A glutamate on a loop of the target, a MutT/NUDIX-like protein from Actinomycetes, sits where the starting nanobody's CDR1 and CDR3 binding loops meet.

Target sequence: MARTEYYDDPDAPVPNSVVVAATAAVLDEQGRLLLQQRADNGLWAMPGGVMEMTESLPHAAAREAFEETGYEVEVTGLVGTYTDARHVIAYSNGQVRRQFNVCFRARVVGGGLAVSEESRQVGWFTPEEAAGLEMHHTQRLRVEHAFGQGAPYTG

Starting nanobody: QVQLVESGGGSVQAGGSLRLSCAASGVTRHIISMGWFRQAPGKQREFVAAISRLDGRTYYADSVKGRFTITRDNAKNTMYLQMDSLKPEDTAVYYCNADAGYGGDYDEDYWGQGTQVTVSS

This is the structural model for those sequences.
Amino acid sequence: MARTEYYDDPDAPVPNSVVVAATAAVLDEQGRLLLQQRADNGLWAMPGGVMEMTESLPHAAAREAFEETGYEVEVTGLVGTYTDARHVIAYSNGQVRRQFNVCFRARVVGGGLAVSEESRQVGWFTPEEAAGLEMHHTQRLRVEHAFGQGAPYTG
Amino acid sequence: QVQLVESGGGSVQAGGSLRLSCAASGVTRHIISMGWFRQAPGKQREFVAAISRLDGRTYYADSVKGRFTITRDNAKNTMYLQMDSLKPEDTAVYYCNADAGYGGDYDEDYWGQGTQVTVSS
């Protein structure tokens, strides 16, 4: 493995790359959150991925939700921004990547569950159920904010 | 998951050229960048070149700048390394690498099995 994650580490290398990404916090009428278990590492996450060069961030969030879960969604608001400069990932190819993610609130408007090759499972989870799932700490934070009420997180 | 298959390795005399290919399959839509590393006998694996799927930006190790050119065909999920003006010091097993993930926060690395490049005097 030729990847090193640094968080609040004075020895972290200087960032030289930013990858802009979007996340979809898709909530149903019962307040459950759509989550998928990643096939590659078994960790749970909200749908999401990188913004392509020709699309907007809300479009990327909706597209990723559809591609990963089969649900067509409409973005209804903002959960938060996540640009924490303390989080740096160094890759063996010389890229030193910093965080740039925007999480949107969304609701289902069509489609239906189609578990993709990217996922082991896809499901709807209450806050209590989601608390028991294994997640990367960045996903855990965003999931907590997705279930919360109030102004969007400004990170 | 992502599978990577290298091809195009072989033997050439110094000053010659080779073109390596790396075809990606599986869950390729989350690939952020692809690149090449090499490992000579008794040495550590070292970075050679990389290309971003997103904006096409390229990165090269100093030892290969001006001699090697990395390109990508996004429609085919295939990366190429054109190696010109080859030197005996370029002899190594060349490995394809890709990083892919969700949201860009915690991406996984994938590696090919390697292809041998031998440059003789």
């Amino acid at each position: 493995m030729a990847r090193t994650e640094y968080y609040d580490d004075p020895d972290a290398p200087v960032p030289n790359s930013v990858v802009v990404a979007a996340t979809a916090a898709v909530l149903d009428e019962q307040g459950r959150l759509l989550l998928q278990q990643r096939a590659d590492n078994g960790l749970w996450a909200m749908p999401g991925g990188v913004m392509e060069m020709t699309e907007s961030l809300p479009h990327a969030a909706a597209r990723e939700a559809f591609e990963e879960t089969g649900y067509e969604v409409e973005v209804t608001g903002l959960v938060g921004t996540y640009t924490d400069a303390r989080h740096v990932i160094a890759y063996s190819n010389g890229q030193v990547r910093r965080q740039f993610n925007v999480c949107f609130r969304a609701r289902v408007v069509g489609g239906g569950l189609a578990v993709s090759e990217e996922s082991r499972q896809v499901g709807w989870f209450t806050p209590e159920e989601a608390a028991g799932l294994e997640m990367h700490h960045t996903q855990r934070l965003r999931v907590e904010h997705a279930f919360g009420q109030g102004a969007p997180y400004t990170g | 998951q992502v599978q990577l298959v290298e091809s195009g390795g072989g033997s050439v005399q110094a000053g010659g050229s080779l073109r390596l290919s790396c075809a990606a399959s599986g869950v390729t839509r989350h690939i952020i960048s692809m690149g090449w590393f090499r490992q000579a006998p008794g040495k550590q694996r070292e970075f050679v070149a990389a290309i971003s799927r997103l904006d096409g930006r390229t990165y090269y190790a100093d030892s290969v700048k001006g001699r090697f050119t990395i390109t990508r065909d996004n429609a085919k999920n295939t990366m190429y390394l054109q190696m010109d003006s080859l030197k005996p010091e370029d002899t190594a097993v060349y490995y394809c690498n890709a990083d892919a993930g969700y949201g860009g926060d915690y991406d996984e690395d994938y590696w090919g099995q390697g292809t041998q490049v031998t440059v003789s005097s």

That glutamate is target E118; numbering runs sequentially along each chain, not by an antibody scheme. Every structure and outcome here is a computed prediction, plausible but unmeasured. Each variant is built on the incumbent, the best design so far, and substitutions always refer to the binder.

R53→L/Y102→I removes a CDR2 salt bridge to target E52 and a CDR3 ring lying against target Q36, R38 and E118. The variant's predicted grip loosens. No reliable pose emerges; the lost charge, the lost ring or both may be responsible.

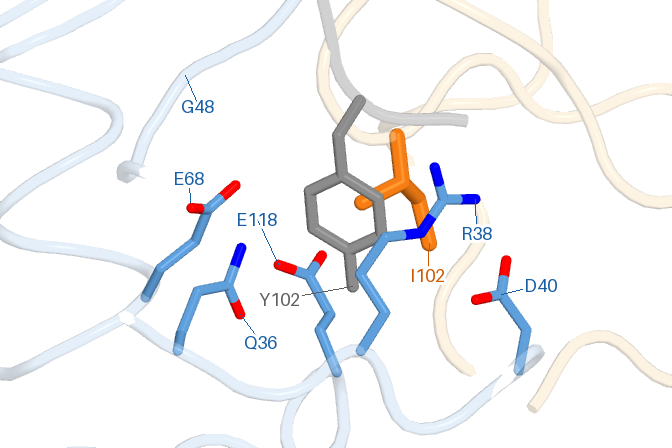
Y102→I, old side chain gray and new orange, with target Q36, R38 and E118 in blue. Dashes in these pictures mark polar contacts in a single prediction; the text counts only contacts that most of the models share.

R29→H/L54→S replaces a CDR1 arginine paired with target E64, E67, E68 and E118, and a CDR2 leucine touching target V19. What this does, in the model, is reduce binding. The placement is uncertain, but short, mostly neutral histidine probably suits the acidic cluster poorly, and serine offers little hydrophobic surface.

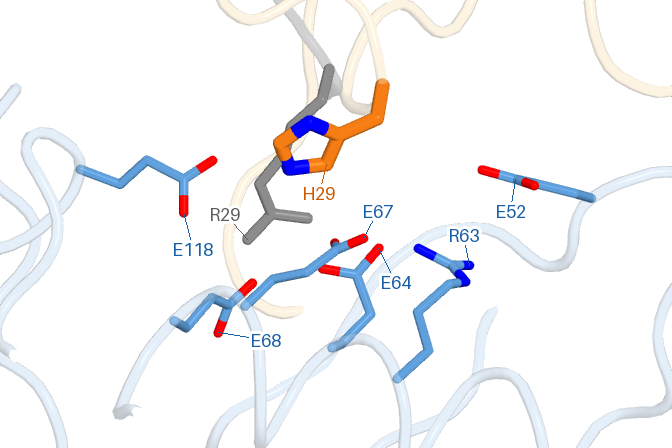
R29→H beside target E64, E67, E68 and E118.

V27→T/D99→G alters a CDR1 valine resting on target E117 and E118, and the CDR3 aspartate paired with target R97. If it goes ahead, the incumbent is expected to be much the better binder. No dependable pose results. Glycine deletes the charge and frees the backbone, which may matter more than threonine's added hydroxyl.

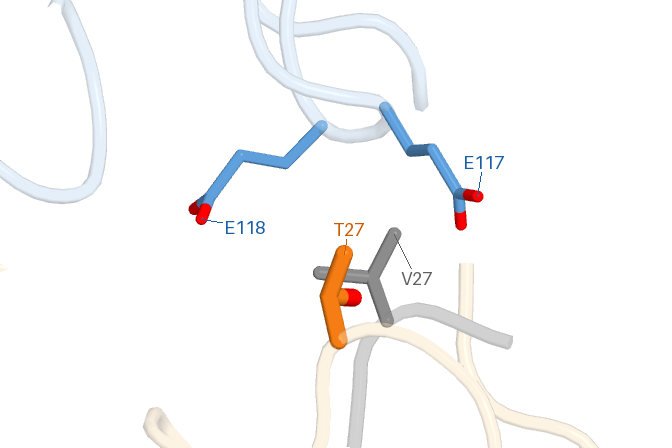
V27→T beside target E117 and E118.

H30→R/L54→I changes a CDR1 histidine hydrogen-bonded to target E68 and E118, and the leucine on target V19. From what the model says, it likely enhances binding greatly, and it becomes the incumbent. The arginine forms salt bridges with target E64, E68 and E118 and hydrogen-bonds to the backbone of target G48, while the isoleucine settles against target V50 and M53. A long cation among acids and a branched hydrocarbon on a greasy patch both make sense, though their contributions cannot be separated.

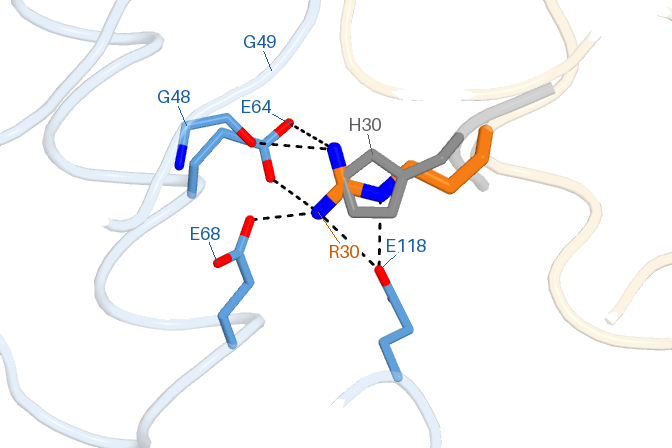
H30→R among target G48, E64, E68 and E118.

R30→H/D99→E withdraws that arginine from the glutamates and lengthens the acid facing target R97. With this pair, predicted binding holds steady, and the incumbent stays. Histidine again hydrogen-bonds to target E68 and E118, while glutamate keeps the salt bridge and touches target M1, perhaps offsetting the lost arginine.

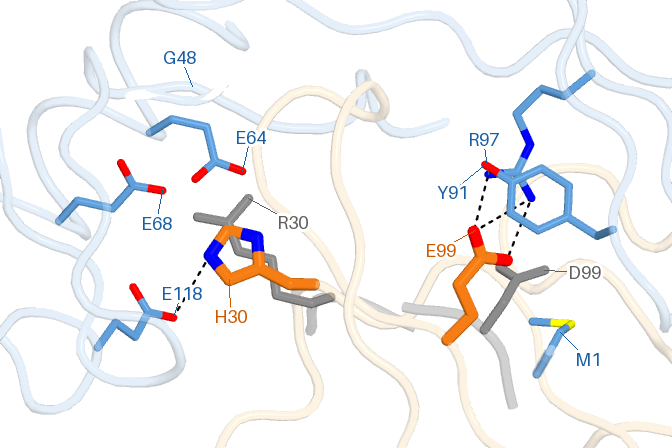
R30→H/D99→E with target M1, E64, E68, R97 and E118.

I32→P/G104→R replaces a CDR1 isoleucine on target V50 and a CDR3 glycine grazing target I89, Y91 and R97. The modelled grip loosens sharply, leaving no trustworthy pose. Proline may distort CDR1, and arginine may crowd a spot already near positive charge.

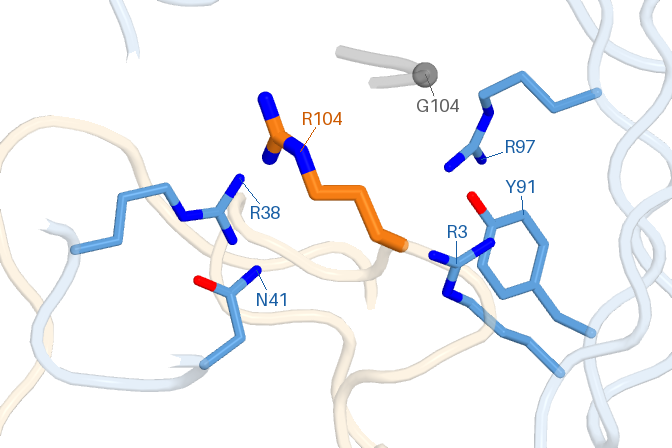
G104→R, laid onto the incumbent's pose, near target R3, Y91 and R97.

R30→D/D105→F reverses the charge facing the target glutamates and removes a CDR3 aspartate bonded to target T138, Q139 and R142. What this does, basically, is leave predicted binding as it was, so the incumbent stays. The pose shifts: the new aspartate sits unfavorably near target E64 and E118, while phenylalanine nestles among target H87, I89, Q99, H136 and T138. That packing may pay for the repulsion.

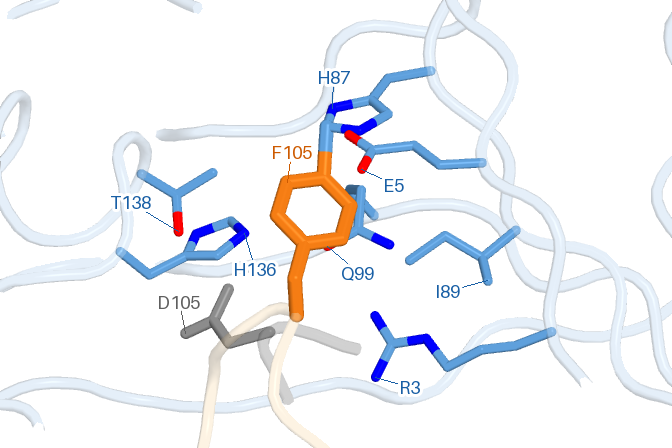
D105→F among target H87, I89, Q99, H136 and T138.

Y102→L/D109→K takes from CDR3 the ring on target R38 and an aspartate hydrogen-bonded to target S92. If it goes ahead, the incumbent is predicted to bind far better. With no settled pose, the cause is unclear, but leucine lacks tyrosine's flat face and lysine cannot accept aspartate's hydrogen bonds.

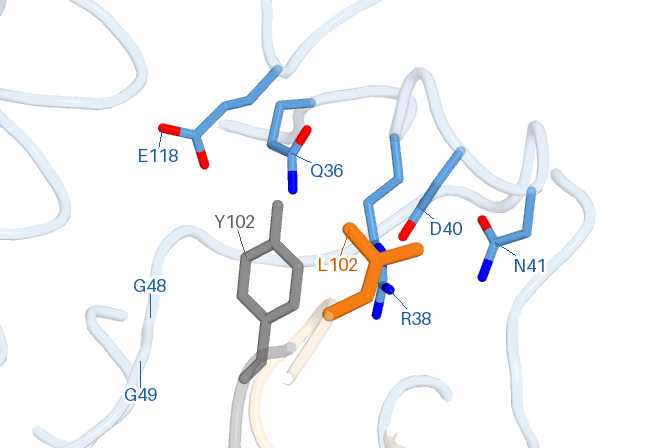
Y102→L, laid onto the incumbent's pose, near target Q36, R38 and E118.

R30→H/D99→N/D107→T changes the arginine among the target glutamates and two CDR3 acids paired with target R97, the second also holding target R3 and Y91. From what the model says, it likely diminishes binding. Histidine still reaches target E118, asparagine only hydrogen-bonds to target R97, and threonine scarcely makes contact. Losing charge pairs on both loops is a plausible cause.

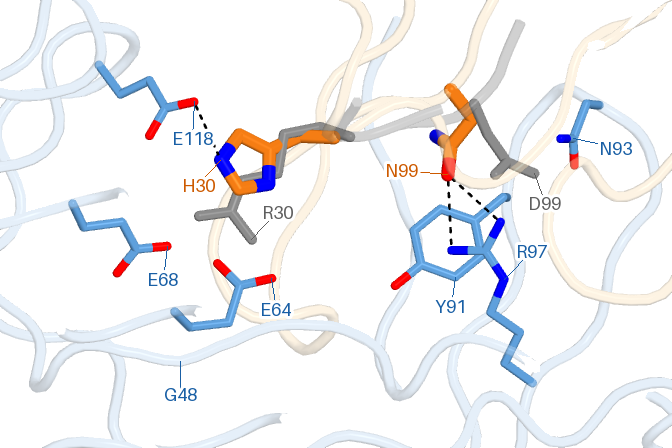
R30→H/D99→N with target E64, E68, R97 and E118.

I54→F/Y110→D replaces the isoleucine on target V50 and M53 and a CDR3 tyrosine brushing target D40. With these substitutions, computed binding weakens. Phenylalanine keeps target V50 but loses M53, suggesting a poorer fit, and the aspartate finds no lasting partner.

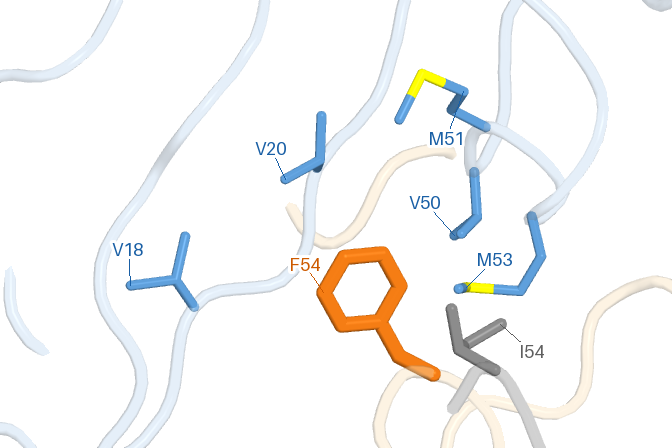
I54→F near target V50 and M53.

R29→N/R30→P/S33→E removes both CDR1 arginines from the target glutamates, along with a serine hydrogen-bonded to target Q95. The predicted grip loosens greatly, and no clear pose remains. The loop turns from positive to negative, probably a poor match for the acidic cluster, and proline may also bend it.

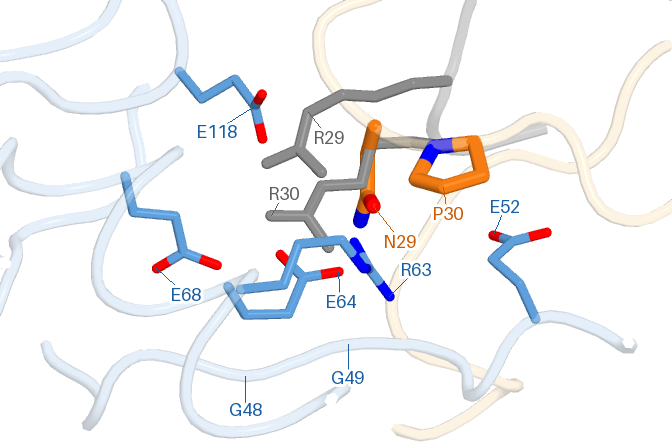
R29→N/R30→P, laid onto the incumbent's pose, near target E64, E68 and E118.

R29→Q/I54→Y exchanges the arginine bridging target E64, E67 and E118 and the isoleucine on target V50 and M53. Its effect is to reduce modelled binding steeply. Glutamine makes no persistent contact, and tyrosine lies on target V19 and V50, off M53. Lost salt bridges and an oversized ring could both contribute.

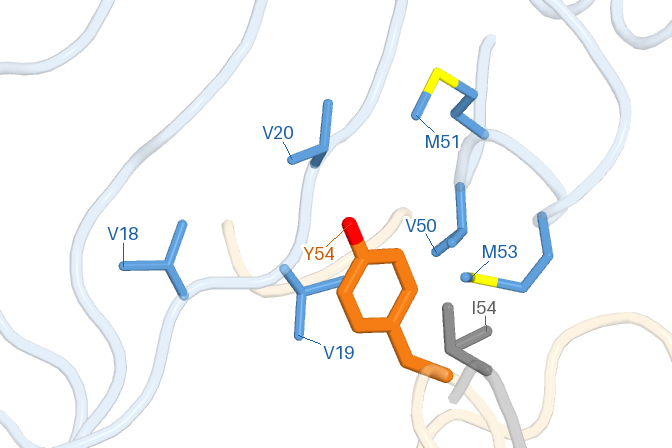
I54→Y near target V19, V50 and M53.

D99→K/Y106→D changes the partner of target R97 and a CDR3 tyrosine lying against target R3, L43 and H136. Should it go ahead, the incumbent is expected to remain the better binder by far. The variant cannot be placed reliably, but lysine would probably repel target R97, and aspartate cannot supply a ring's packing.

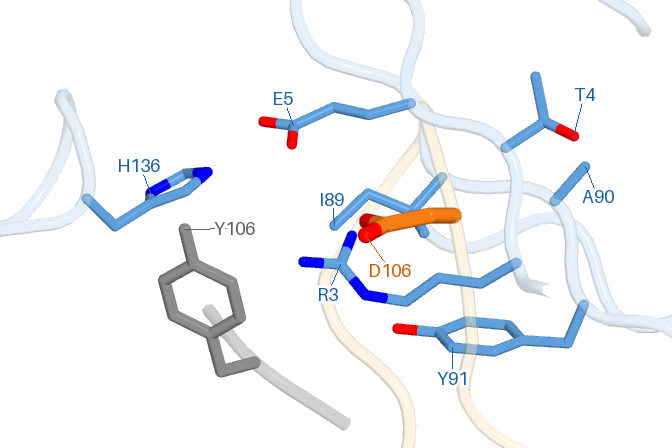
Y106→D, laid onto the incumbent's pose, near target R3, E5 and H136.

R29→V/S33→A strips CDR1 of salt bridges to target E64, E67 and E118 and a hydrogen bond to target Q95. According to the model, it likely diminishes binding severely. There is no firm pose to inspect, but the result again suggests that binder position 29 needs a long, positive side chain.

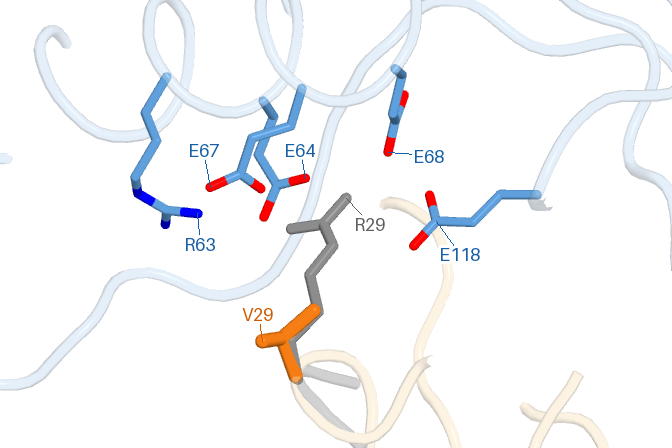
R29→V beside target R63, E64, E67 and E118.

R30→H/D107→Y replaces the arginine bridging target E64, E68 and E118 and the aspartate holding target R3, Y91 and R97. With this pair, predicted binding weakens. Histidine retains only target E118, and tyrosine only target Y91. Since R30→H is tolerated alongside D99→E, the missing acid at binder position 107 is a reasonable suspect.

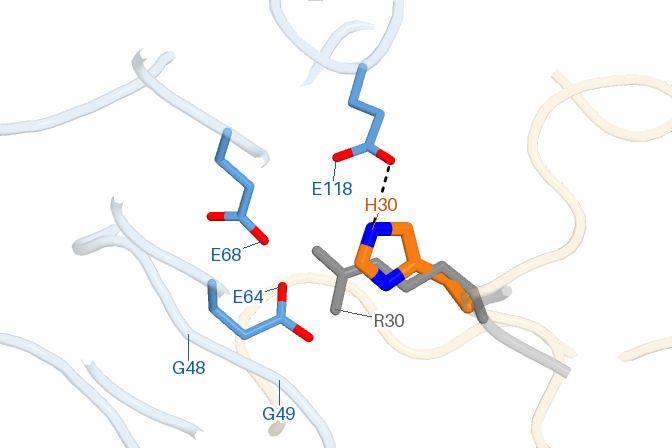
R30→H among target G48, E64, E68 and E118.

Y102→F/Y106→F removes the hydroxyls from CDR3 rings that touch target R38 and target R3, L43 and H136, respectively. What it does, basically, is reduce computed binding. The first ring now lies on target Q36 and R38, the second on target R38 and H136. Neither hydroxyl has an evident hydrogen bond to the target in the incumbent, so the contacts do not readily explain this.

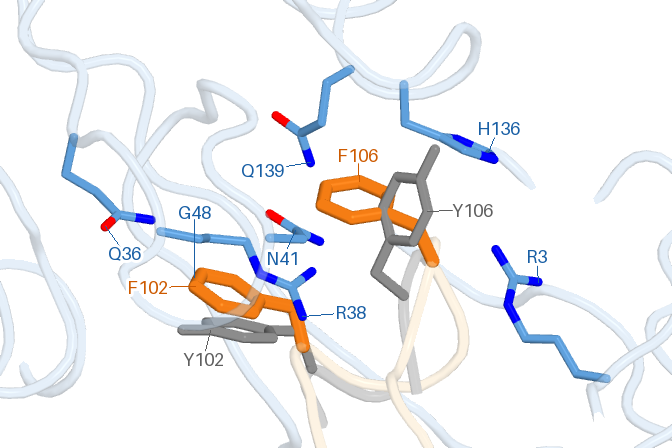
Y102→F/Y106→F with target R3, Q36, R38 and H136.

S52→Q/Y59→F/G103→A changes two CDR2 residues without stable target contacts and a CDR3 glycine skimming target V19, A21 and V50. If it goes ahead, the incumbent is predicted to be outperformed, so this variant takes its place. Glutamine hydrogen-bonds to target S17, phenylalanine rests on target N16 and Q95, and alanine meets target V19. Each seems to put an underused position to work, though none can take sole credit.

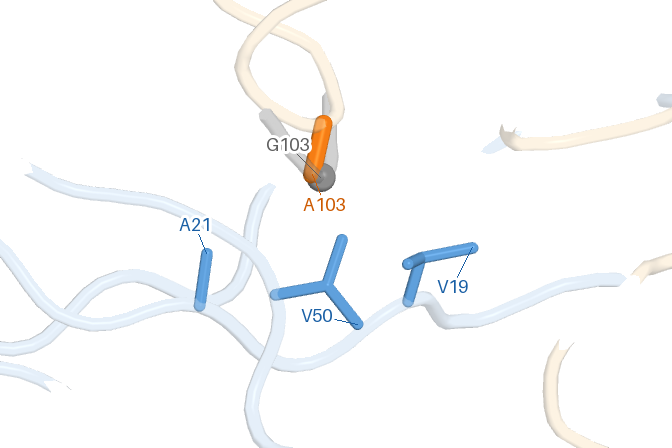
G103→A beside target V19, A21 and V50.

T28→I/I32→F alters a CDR1 threonine with no regular partner and the isoleucine now touching target V19. The modelled grip tightens, and this variant becomes the incumbent. Phenylalanine spans target V19 and R97, plausibly because a flat ring suits both a hydrocarbon and an arginine. Binder I28 has no regular partner either, though it could help indirectly.

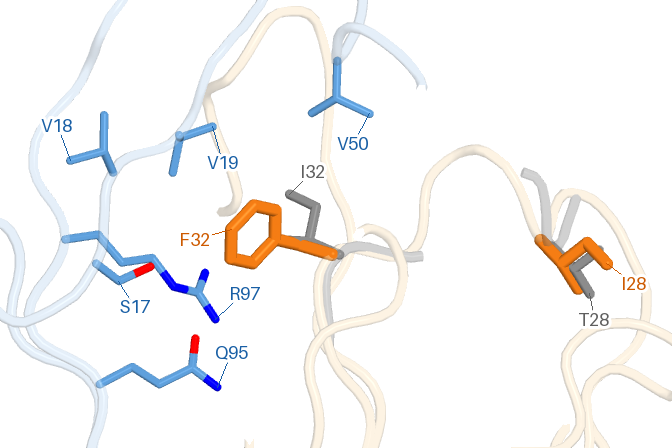
T28→I/I32→F with target V19, V50 and R97.

The best design overall therefore carries T28→I/H30→R/I32→F/S52→Q/L54→I/Y59→F/G103→A. It is predicted to bind far better than the start, with a confidently modelled interface.

Final nanobody: QVQLVESGGGSVQAGGSLRLSCAASGVIRRIFSMGWFRQAPGKQREFVAAIQRIDGRTFYADSVKGRFTITRDNAKNTMYLQMDSLKPEDTAVYYCNADAGYAGDYDEDYWGQGTQVTVSS

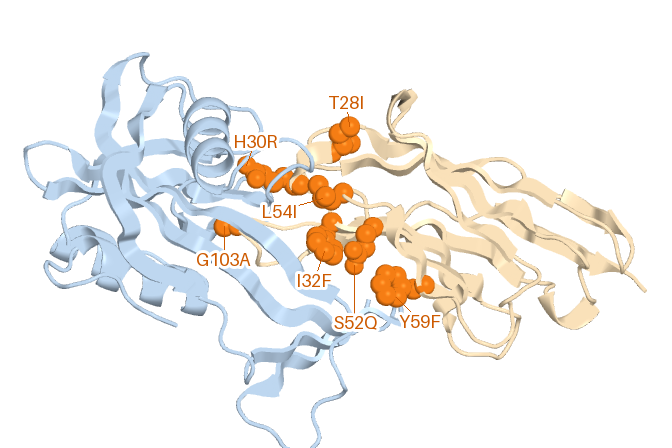
The final complex, target pale blue and binder pale orange, with side chains that differ from the start as orange spheres.

For this target, the predictions favor arginines at binder positions 29 and 30, facing target E64, E67, E68 and E118. Every variant lacking binder R29 fares worse, whereas R30 can be replaced alongside certain other substitutions. They also favor an acid at binder position 99 for target R97, aspartate at 107, and tyrosines at 102 and 106. CDR3 partners shift between models, however: in the final one, binder Y102 hydrogen-bonds to target Q36 and E68, binder Y106 lies on target V19 and V50, and binder D107 pairs with target R38.

Around the target's V19, V50 and Q95, the favored binder has phenylalanines at 32 and 59, isoleucine at 54, a hydrogen-bonding glutamine at 52 and a small alanine at 103. Because the substitutions come in groups, each preference is an inference. On that footing, the predictions argue against prolines in CDR1, aromatic rings at 54, arginine at 104, and neutralizing or reversing the acids at 99, 107 and 109.